Side-chain swaps in an antibody against an Actinomadura protein

The target was an ATP/GTP-binding protein from Actinomadura, possibly a single domain of it.

Target sequence: MAAAKSSAELPAPIVHTAPDGKTYVRIRTSLWVDGFRVVKTDPIGGGGQSIQATADPVSVTWNMGESRKRCEDAGSKSGETCNYTYKRSSTGQPSGAYQITATITWNLTWSCDGPACAPTGGDLGAETVTSQPTPLVVSEIQTNTGQ

Starting antibody Fv, numbered sequentially along each chain: VH: QVQLQQSGADLVRPGASVKLSCTASGFTYFLQYFHWVKQRPEQGLEWIGRIDYTDGTPKYAPKFQDKATLTADTSSNTAYLQLSSLTSEDTAVYYCGRAADLASWGQGTTLTVSS VL: DIVMTQSQKLMSTSVGDRVSITCKASQIIDGDVAWYQQKPGQSPKPLIYLASKRYTGVPDRFTGSGSGTDFTLTINNVQSDDLADYFCLQLLDDPLTFGAGTKLELK

Structure prediction before any mutation:
Amino acid sequence: MAAAKSSAELPAPIVHTAPDGKTYVRIRTSLWVDGFRVVKTDPIGGGGQSIQATADPVSVTWNMGESRKRCEDAGSKSGETCNYTYKRSSTGQPSGAYQITATITWNLTWSCDGPACAPTGGDLGAETVTSQPTPLVVSEIQTNTGQ
Amino acid sequence: QVQLQQSGADLVRPGASVKLSCTASGFTYFLQYFHWVKQRPEQGLEWIGRIDYTDGTPKYAPKFQDKATLTADTSSNTAYLQLSSLTSEDTAVYYCGRAADLASWGQGTTLTVSS
Amino acid sequence: DIVMTQSQKLMSTSVGDRVSITCKASQIIDGDVAWYQQKPGQSPKPLIYLASKRYTGVPDRFTGSGSGTDFTLTINNVQSDDLADYFCLQLLDDPLTFGAGTKLELK
């Protein structure tokens, strides 16, 4: 008799930015995460049936300190699909930095493969997992107009 | 399918404590959290908190931080909600749920606090 | 805290009508919204998750839509069995928060 298994662990996202650690007001900062991948349990079965759960990552919601931004993918270093542009420096923040986080939203499903499966799958709902805070210093771009 | 069975209705005196239970069965893959929700007609649905079933770490809504204690027993697939220093404001139906979107709900436990 | 506002507390309808129940978030939450149906003496029944996905077994006359801060549950071809309270939930940020509910009744 196969024992019921408790939930498998969903990966916590690991935050990345470019520039790393410091950026500037009005400069586009690239955002991306590790951990944005499909996760599946090993199939569990007996008697001609096999059951497997799947977690599909749906989105990454970034808390940038100033506001939140949702990206529909993991992002990349290029920032083409997921980026943020600050309006204010981090000077007024504790420790002089924003503490940014990323939250992956997961869609959870299960499937059953085999001739006796009824139903052949279903919904388990959605879960979210949030990264550790990552400090990001945001500086002003200073220009002298002269006089 | 995830099924959640909650402990039965309870009638208690003010000042007492109570411990409610919620036992899960069925598919629990990736379902890391048990959530607890309070329902009163005037107050609607209020999230009390969640417990990470895998390591026993709780998180509370600020309103309930001094009222509720969440625990879990992984061997029995059971989560517990303890409510302390009971008052008439604690009279409610209490639900447990699984997944962050509460895709599964227990049948509810009615708690009545009466002198 | 993210406040979920259902401005319509009570809606009267007739069988066969199309009804839209709204929920507005105080902050951008985009797709992290769920909807529930609750009848007296019963637990809430999940209808919609991730703003627009129906749970298995939910009739396709129930549809969820919206993004940003504005979300809608639409019931097409209302049946007498659909008369209930309806609640939204946001799951983006702790504490999780519910709308106050919209009661759907038959006129």

Every structure and outcome here was computed for the modelled interface, and none was measured.

The first design put tryptophan in place of heavy Tyr29 and tyrosine in place of light Gly31. It likely bound more loosely than the starting antibody, which remained the working design. The tryptophan reached the target's Ile51, Trp110 and Leu124 but left Thr41 and Ile44, while the tyrosine hydrogen-bonded to target Arg70 and Glu72. Heavy Phe27 and Phe30 lost some contacts, so the larger ring may have crowded its neighbours.

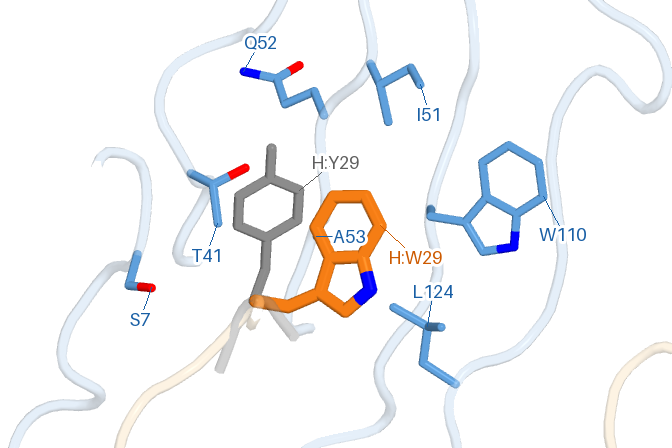
Tryptophan (orange) in place of heavy Tyr29 (gray), with target Thr41, Ile51, Trp110 and Leu124 (blue). Dashes in these pictures mark polar contacts in a single prediction; the discussion ignores those that don't recur across predictions.

Next came histidine in place of heavy Tyr29, lysine in place of light Gly31 and asparagine in place of light Thr56, together predicted to be neutral for binding. The histidine kept only target Thr41, the lysine grazed Arg70, and the asparagine lost a side-chain hydrogen bond to Asp123. New salt bridges from light Asp30 and Asp32 to target Arg70 perhaps compensated.

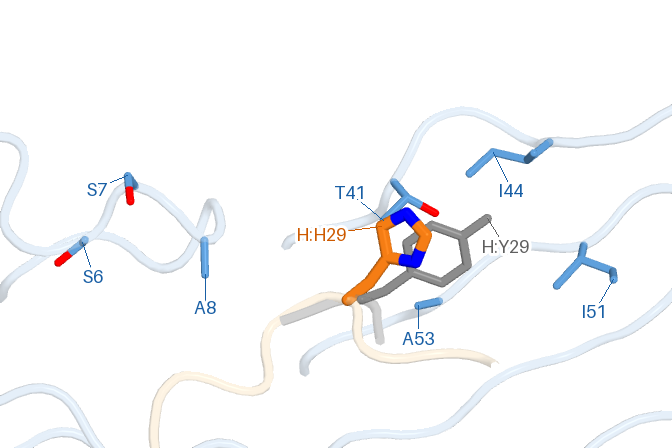
Histidine in place of heavy Tyr29, with target Thr41, Ile44 and Ala53.

Aspartate in place of heavy Thr28, isoleucine in place of heavy Asp101 and phenylalanine in place of light Tyr49 likely tied with the working design. The isoleucine gave up hydrogen bonds to target Ala126, and the phenylalanine, lacking a hydroxyl, those to Asn107 and Asp123. New backbone bonds from heavy positions 28 and 29 to target Ser7 and Ala8 may have offset this.

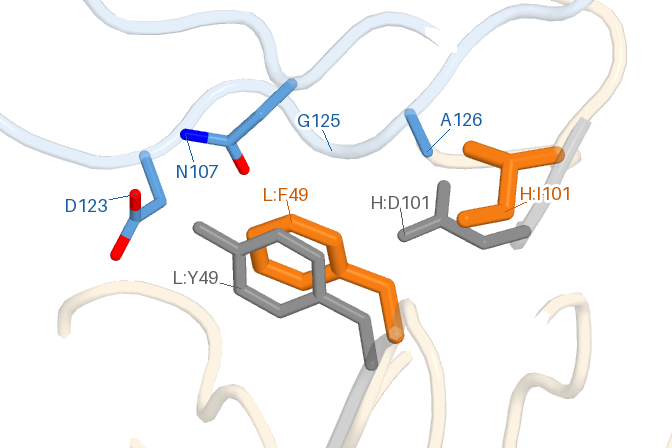
Phenylalanine in place of light Tyr49 and isoleucine in place of heavy Asp101, with target Asn107, Asp123 and Ala126.

A design with leucine in place of heavy Tyr29, tyrosine in place of heavy Phe30 and serine in place of light Leu92 was predicted to perform far worse. The complex could not be modelled reliably. Phe30 had nestled among target Leu10, Val39, Ala53 and Leu108, where a hydroxyl might fit poorly, but no single swap could be blamed.

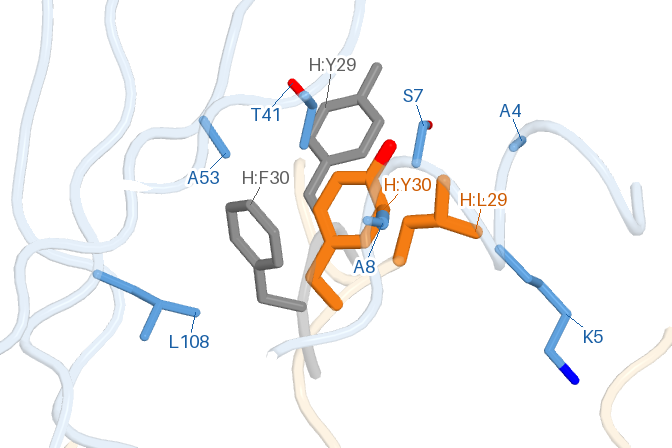
Tyrosine in place of heavy Phe30 and leucine in place of heavy Tyr29, with target Thr41, Ala53 and Leu108.

With leucine in place of heavy Phe30 and histidine in place of heavy Tyr33, binding was likely tighter, and this became the working design. The leucine touched fewer target residues but kept Ala8, Thr41, Ala53 and Leu108. Where the tyrosine had only brushed target Glu127, the histidine hydrogen-bonded to it through both backbone and side chain, plausibly outweighing the lost packing.

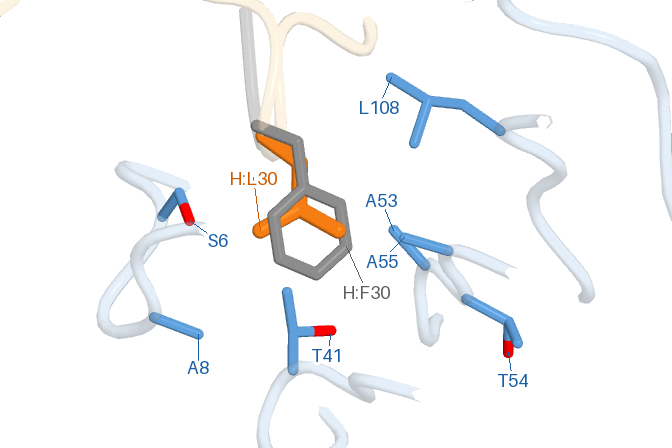
Leucine in place of heavy Phe30, with target Ala8, Thr41, Ala53 and Leu108.

Valine in place of heavy Ala99 and asparagine in place of light Asp32 were predicted to be detrimental. The asparagine gained a hydrogen bond to target Thr105, but the valine, like the alanine, made little contact. Heavy Gln32 and His33 lost their backbone bonds to target Glu127, suggesting that the branched side chain may have displaced them.

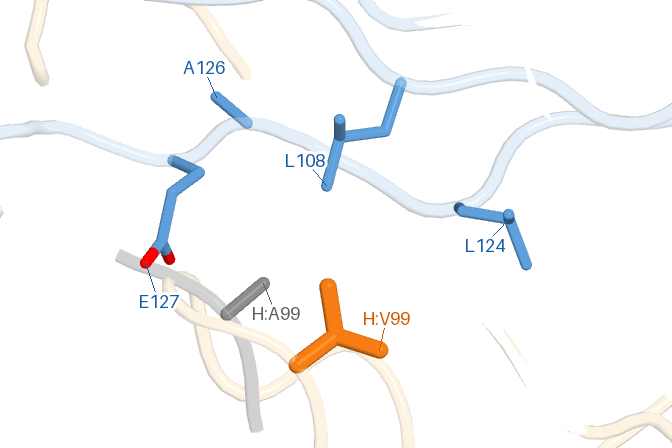
Valine in place of heavy Ala99, with target Leu108, Leu124, Ala126 and Glu127.

On the heavy chain, methionine in place of Phe27, arginine in place of Tyr29 and threonine in place of Leu30 likely lost to the working design. The methionine preserved packing on target Ile51 and Trp110, and the arginine bonded to the backbone of Ala8 and Asp42. Neither arginine nor threonine kept target Ala53, and the threonine also left Thr41. These polar residues may have covered that largely nonpolar patch poorly.

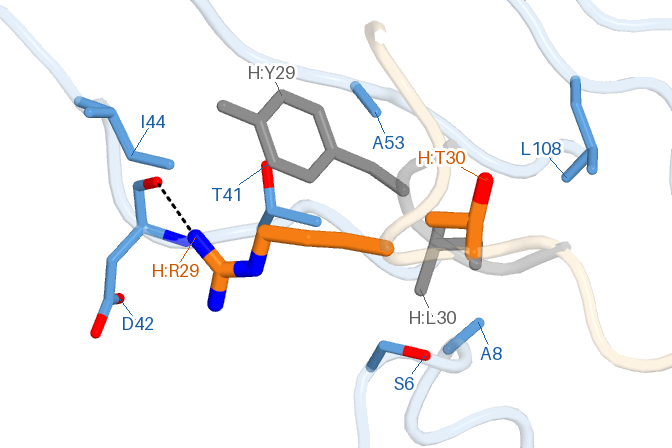
Arginine in place of heavy Tyr29 and threonine in place of heavy Leu30, with target Ala8, Thr41, Asp42 and Ala53.

Valine in place of heavy Leu31, lysine in place of light Tyr49 and leucine in place of light Tyr55 were predicted to perform on par with the working design. The lysine kept the hydrogen bond to target Asn107 but not to Asp123. The leucine packed on target Asp123 instead of Gly125, and the valine settled against Leu124. Neither tyrosine ring seemed essential.

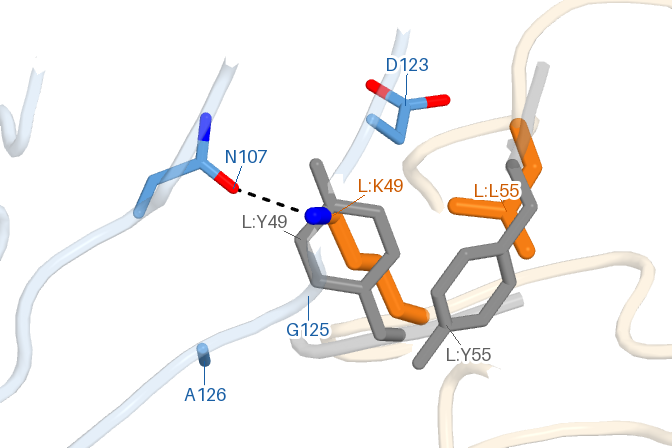
Lysine in place of light Tyr49 and leucine in place of light Tyr55, with target Asn107, Asp123 and Gly125.

Tryptophan in place of heavy Gln32, isoleucine in place of heavy Ala100 and asparagine in place of light Tyr55 likely made binding far looser. Both heavy residues kept their backbone bonds and added packing, the tryptophan reaching target Leu10 and Val129. However, the asparagine lost target Gly125, and light Tyr49 lost both Gly125 and Asp123. Added bulk may have lifted the light chain away, though the contacts hardly explained so large a drop.

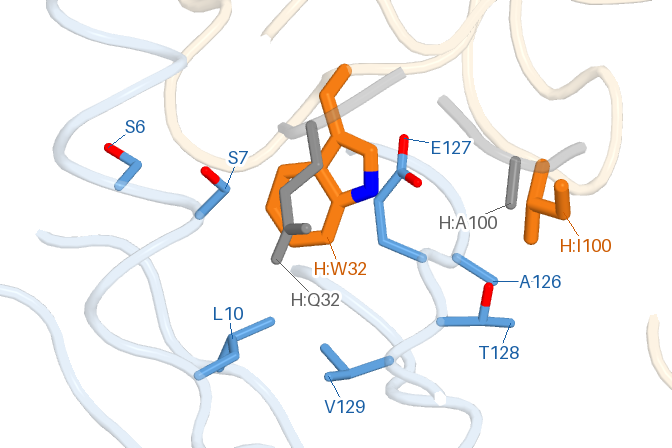
Tryptophan in place of heavy Gln32 and isoleucine in place of heavy Ala100, with target Leu10, Ala126, Glu127 and Val129.

Serine in place of heavy Asp101 and leucine in place of light Asp32 were predicted to be beneficial, and both entered the working design. The serine kept the aspartate's hydrogen bond to the backbone of target Ala126 and added one from its own backbone, while heavy Ala100 gained contacts with target Glu127 and Thr128. The leucine, like its predecessor, only skimmed the surface. Shedding two negative charges may have eased the approach to this strand and its acidic residues.

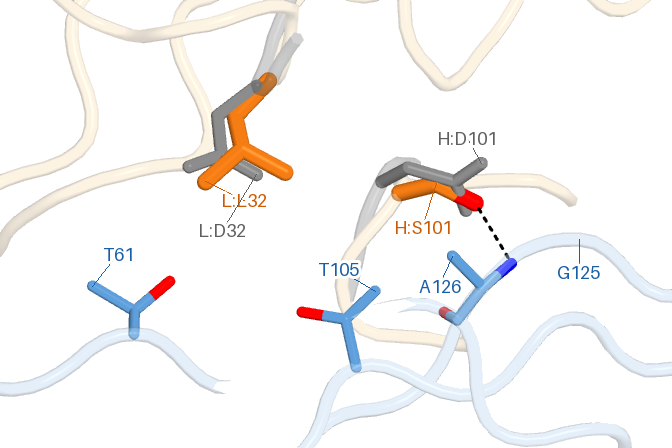
Serine in place of heavy Asp101 and leucine in place of light Asp32, with target Thr61, Thr105 and Ala126.

Against that design, proline in place of heavy Tyr29 and serine in place of heavy Ala100 likely tied. The proline kept target Thr41 and traded Ile44 for Ala53. The serine added hydrogen bonds to target Glu127 and Thr128, which perhaps only replaced bonds to water.

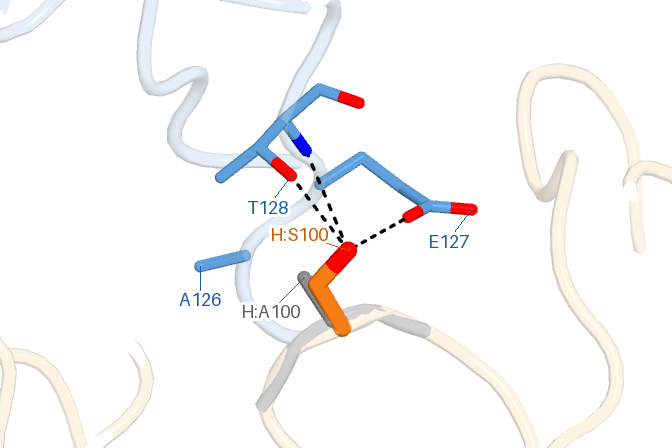
Serine in place of heavy Ala100, with target Ala126, Glu127 and Thr128.

A design with serine in place of heavy Tyr53 and alanine in place of heavy Gly56 was expected to perform about as well as the working design. Neither position touched the target consistently, before or after.

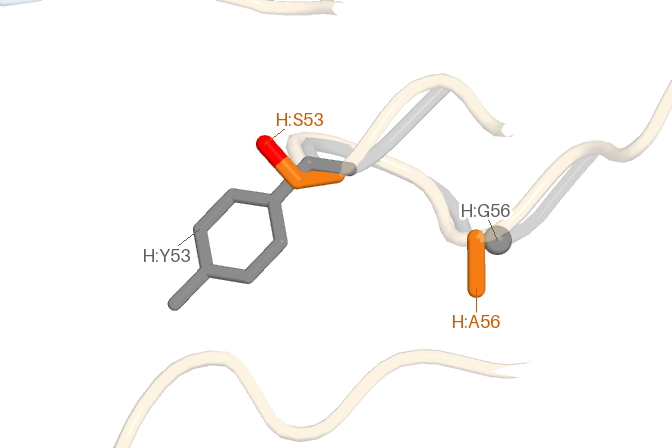
Serine in place of heavy Tyr53 and alanine in place of heavy Gly56, with no target residue near enough to draw.

Valine in place of heavy Thr54, serine in place of heavy Ala100 and glutamate in place of light Asp93 likely left binding unchanged. Heavy position 54 still just grazed target Glu9, the serine repeated its extra hydrogen bonds, and the glutamate preserved the salt bridge to target Arg68.

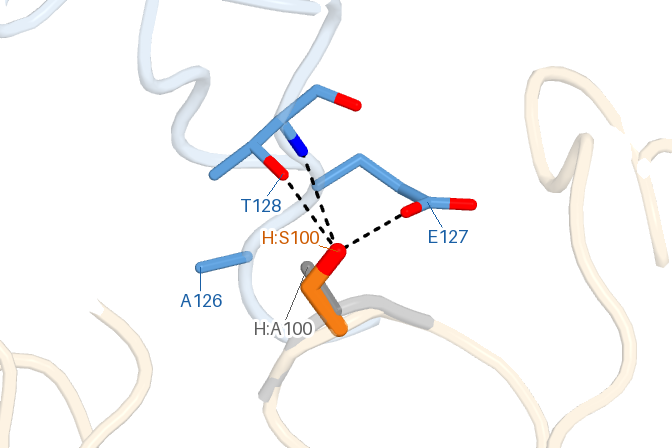
Serine in place of heavy Ala100, beside target Ala126, Glu127 and Thr128.

Arginine in place of heavy Gln32, proline in place of light Arg54 and phenylalanine in place of light Leu92 were predicted to benefit binding, and all were kept. The arginine retained the backbone bond to target Glu127, packed on Val129 and hydrogen-bonded to the backbone of Leu10, possibly bracing two segments together. The phenylalanine left target Thr61 but gained a backbone bond to Arg68. Light position 54 stayed peripheral.

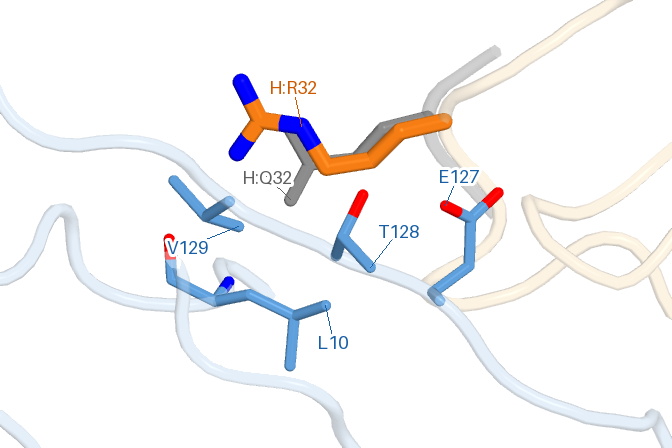
Arginine in place of heavy Gln32, with target Leu10, Glu127 and Val129.

That design was the best overall, with a confidently modelled interface and far better predicted binding than the start. It carried Leu30, Arg32, His33 and Ser101 on the heavy chain, and Leu32, Pro54 and Phe92 on the light.

Final sequence: VH: QVQLQQSGADLVRPGASVKLSCTASGFTYLLRHFHWVKQRPEQGLEWIGRIDYTDGTPKYAPKFQDKATLTADTSSNTAYLQLSSLTSEDTAVYYCGRAASLASWGQGTTLTVSS VL: DIVMTQSQKLMSTSVGDRVSITCKASQIIDGLVAWYQQKPGQSPKPLIYLASKPYTGVPDRFTGSGSGTDFTLTINNVQSDDLADYFCLQLFDDPLTFGAGTKLELK

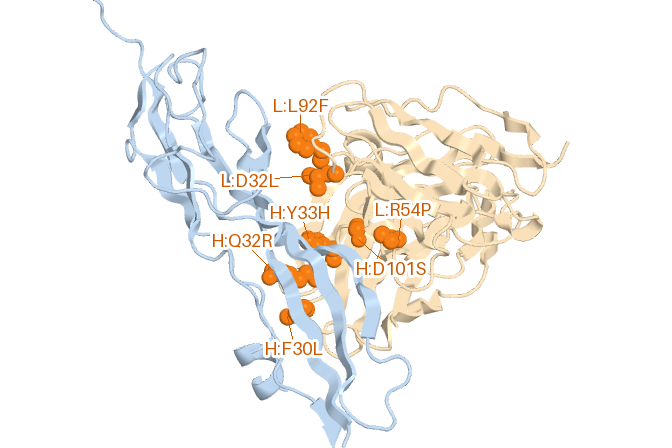
The final complex, with the target pale blue, the antibody pale orange and the changed side chains as orange spheres.

Since swaps always came in groups, the lessons were inferences. The predictions favored hydrogen bonding along the target strand around Ala126 and Glu127, with small residues at heavy 99 to 101 and hydrogen-bond donors, arginine and histidine, at heavy 32 and 33. They also favored nonpolar cover: heavy Phe27 on target Ile51 and Trp110, and heavy Leu30 against target Ala53 and Leu108. On the light chain, they favored keeping an acid at 93 opposite target Arg68, with phenylalanine beside it. Light Tyr49 and Thr56 held target Asp123 but tolerated change.

Designs with polar residues at heavy 30, tryptophan at heavy 29 or 32, or branched side chains at heavy 99 or 100 were predicted to bind worse, marking these as the swaps to avoid. Extra contacts alone did not ensure better predicted binding.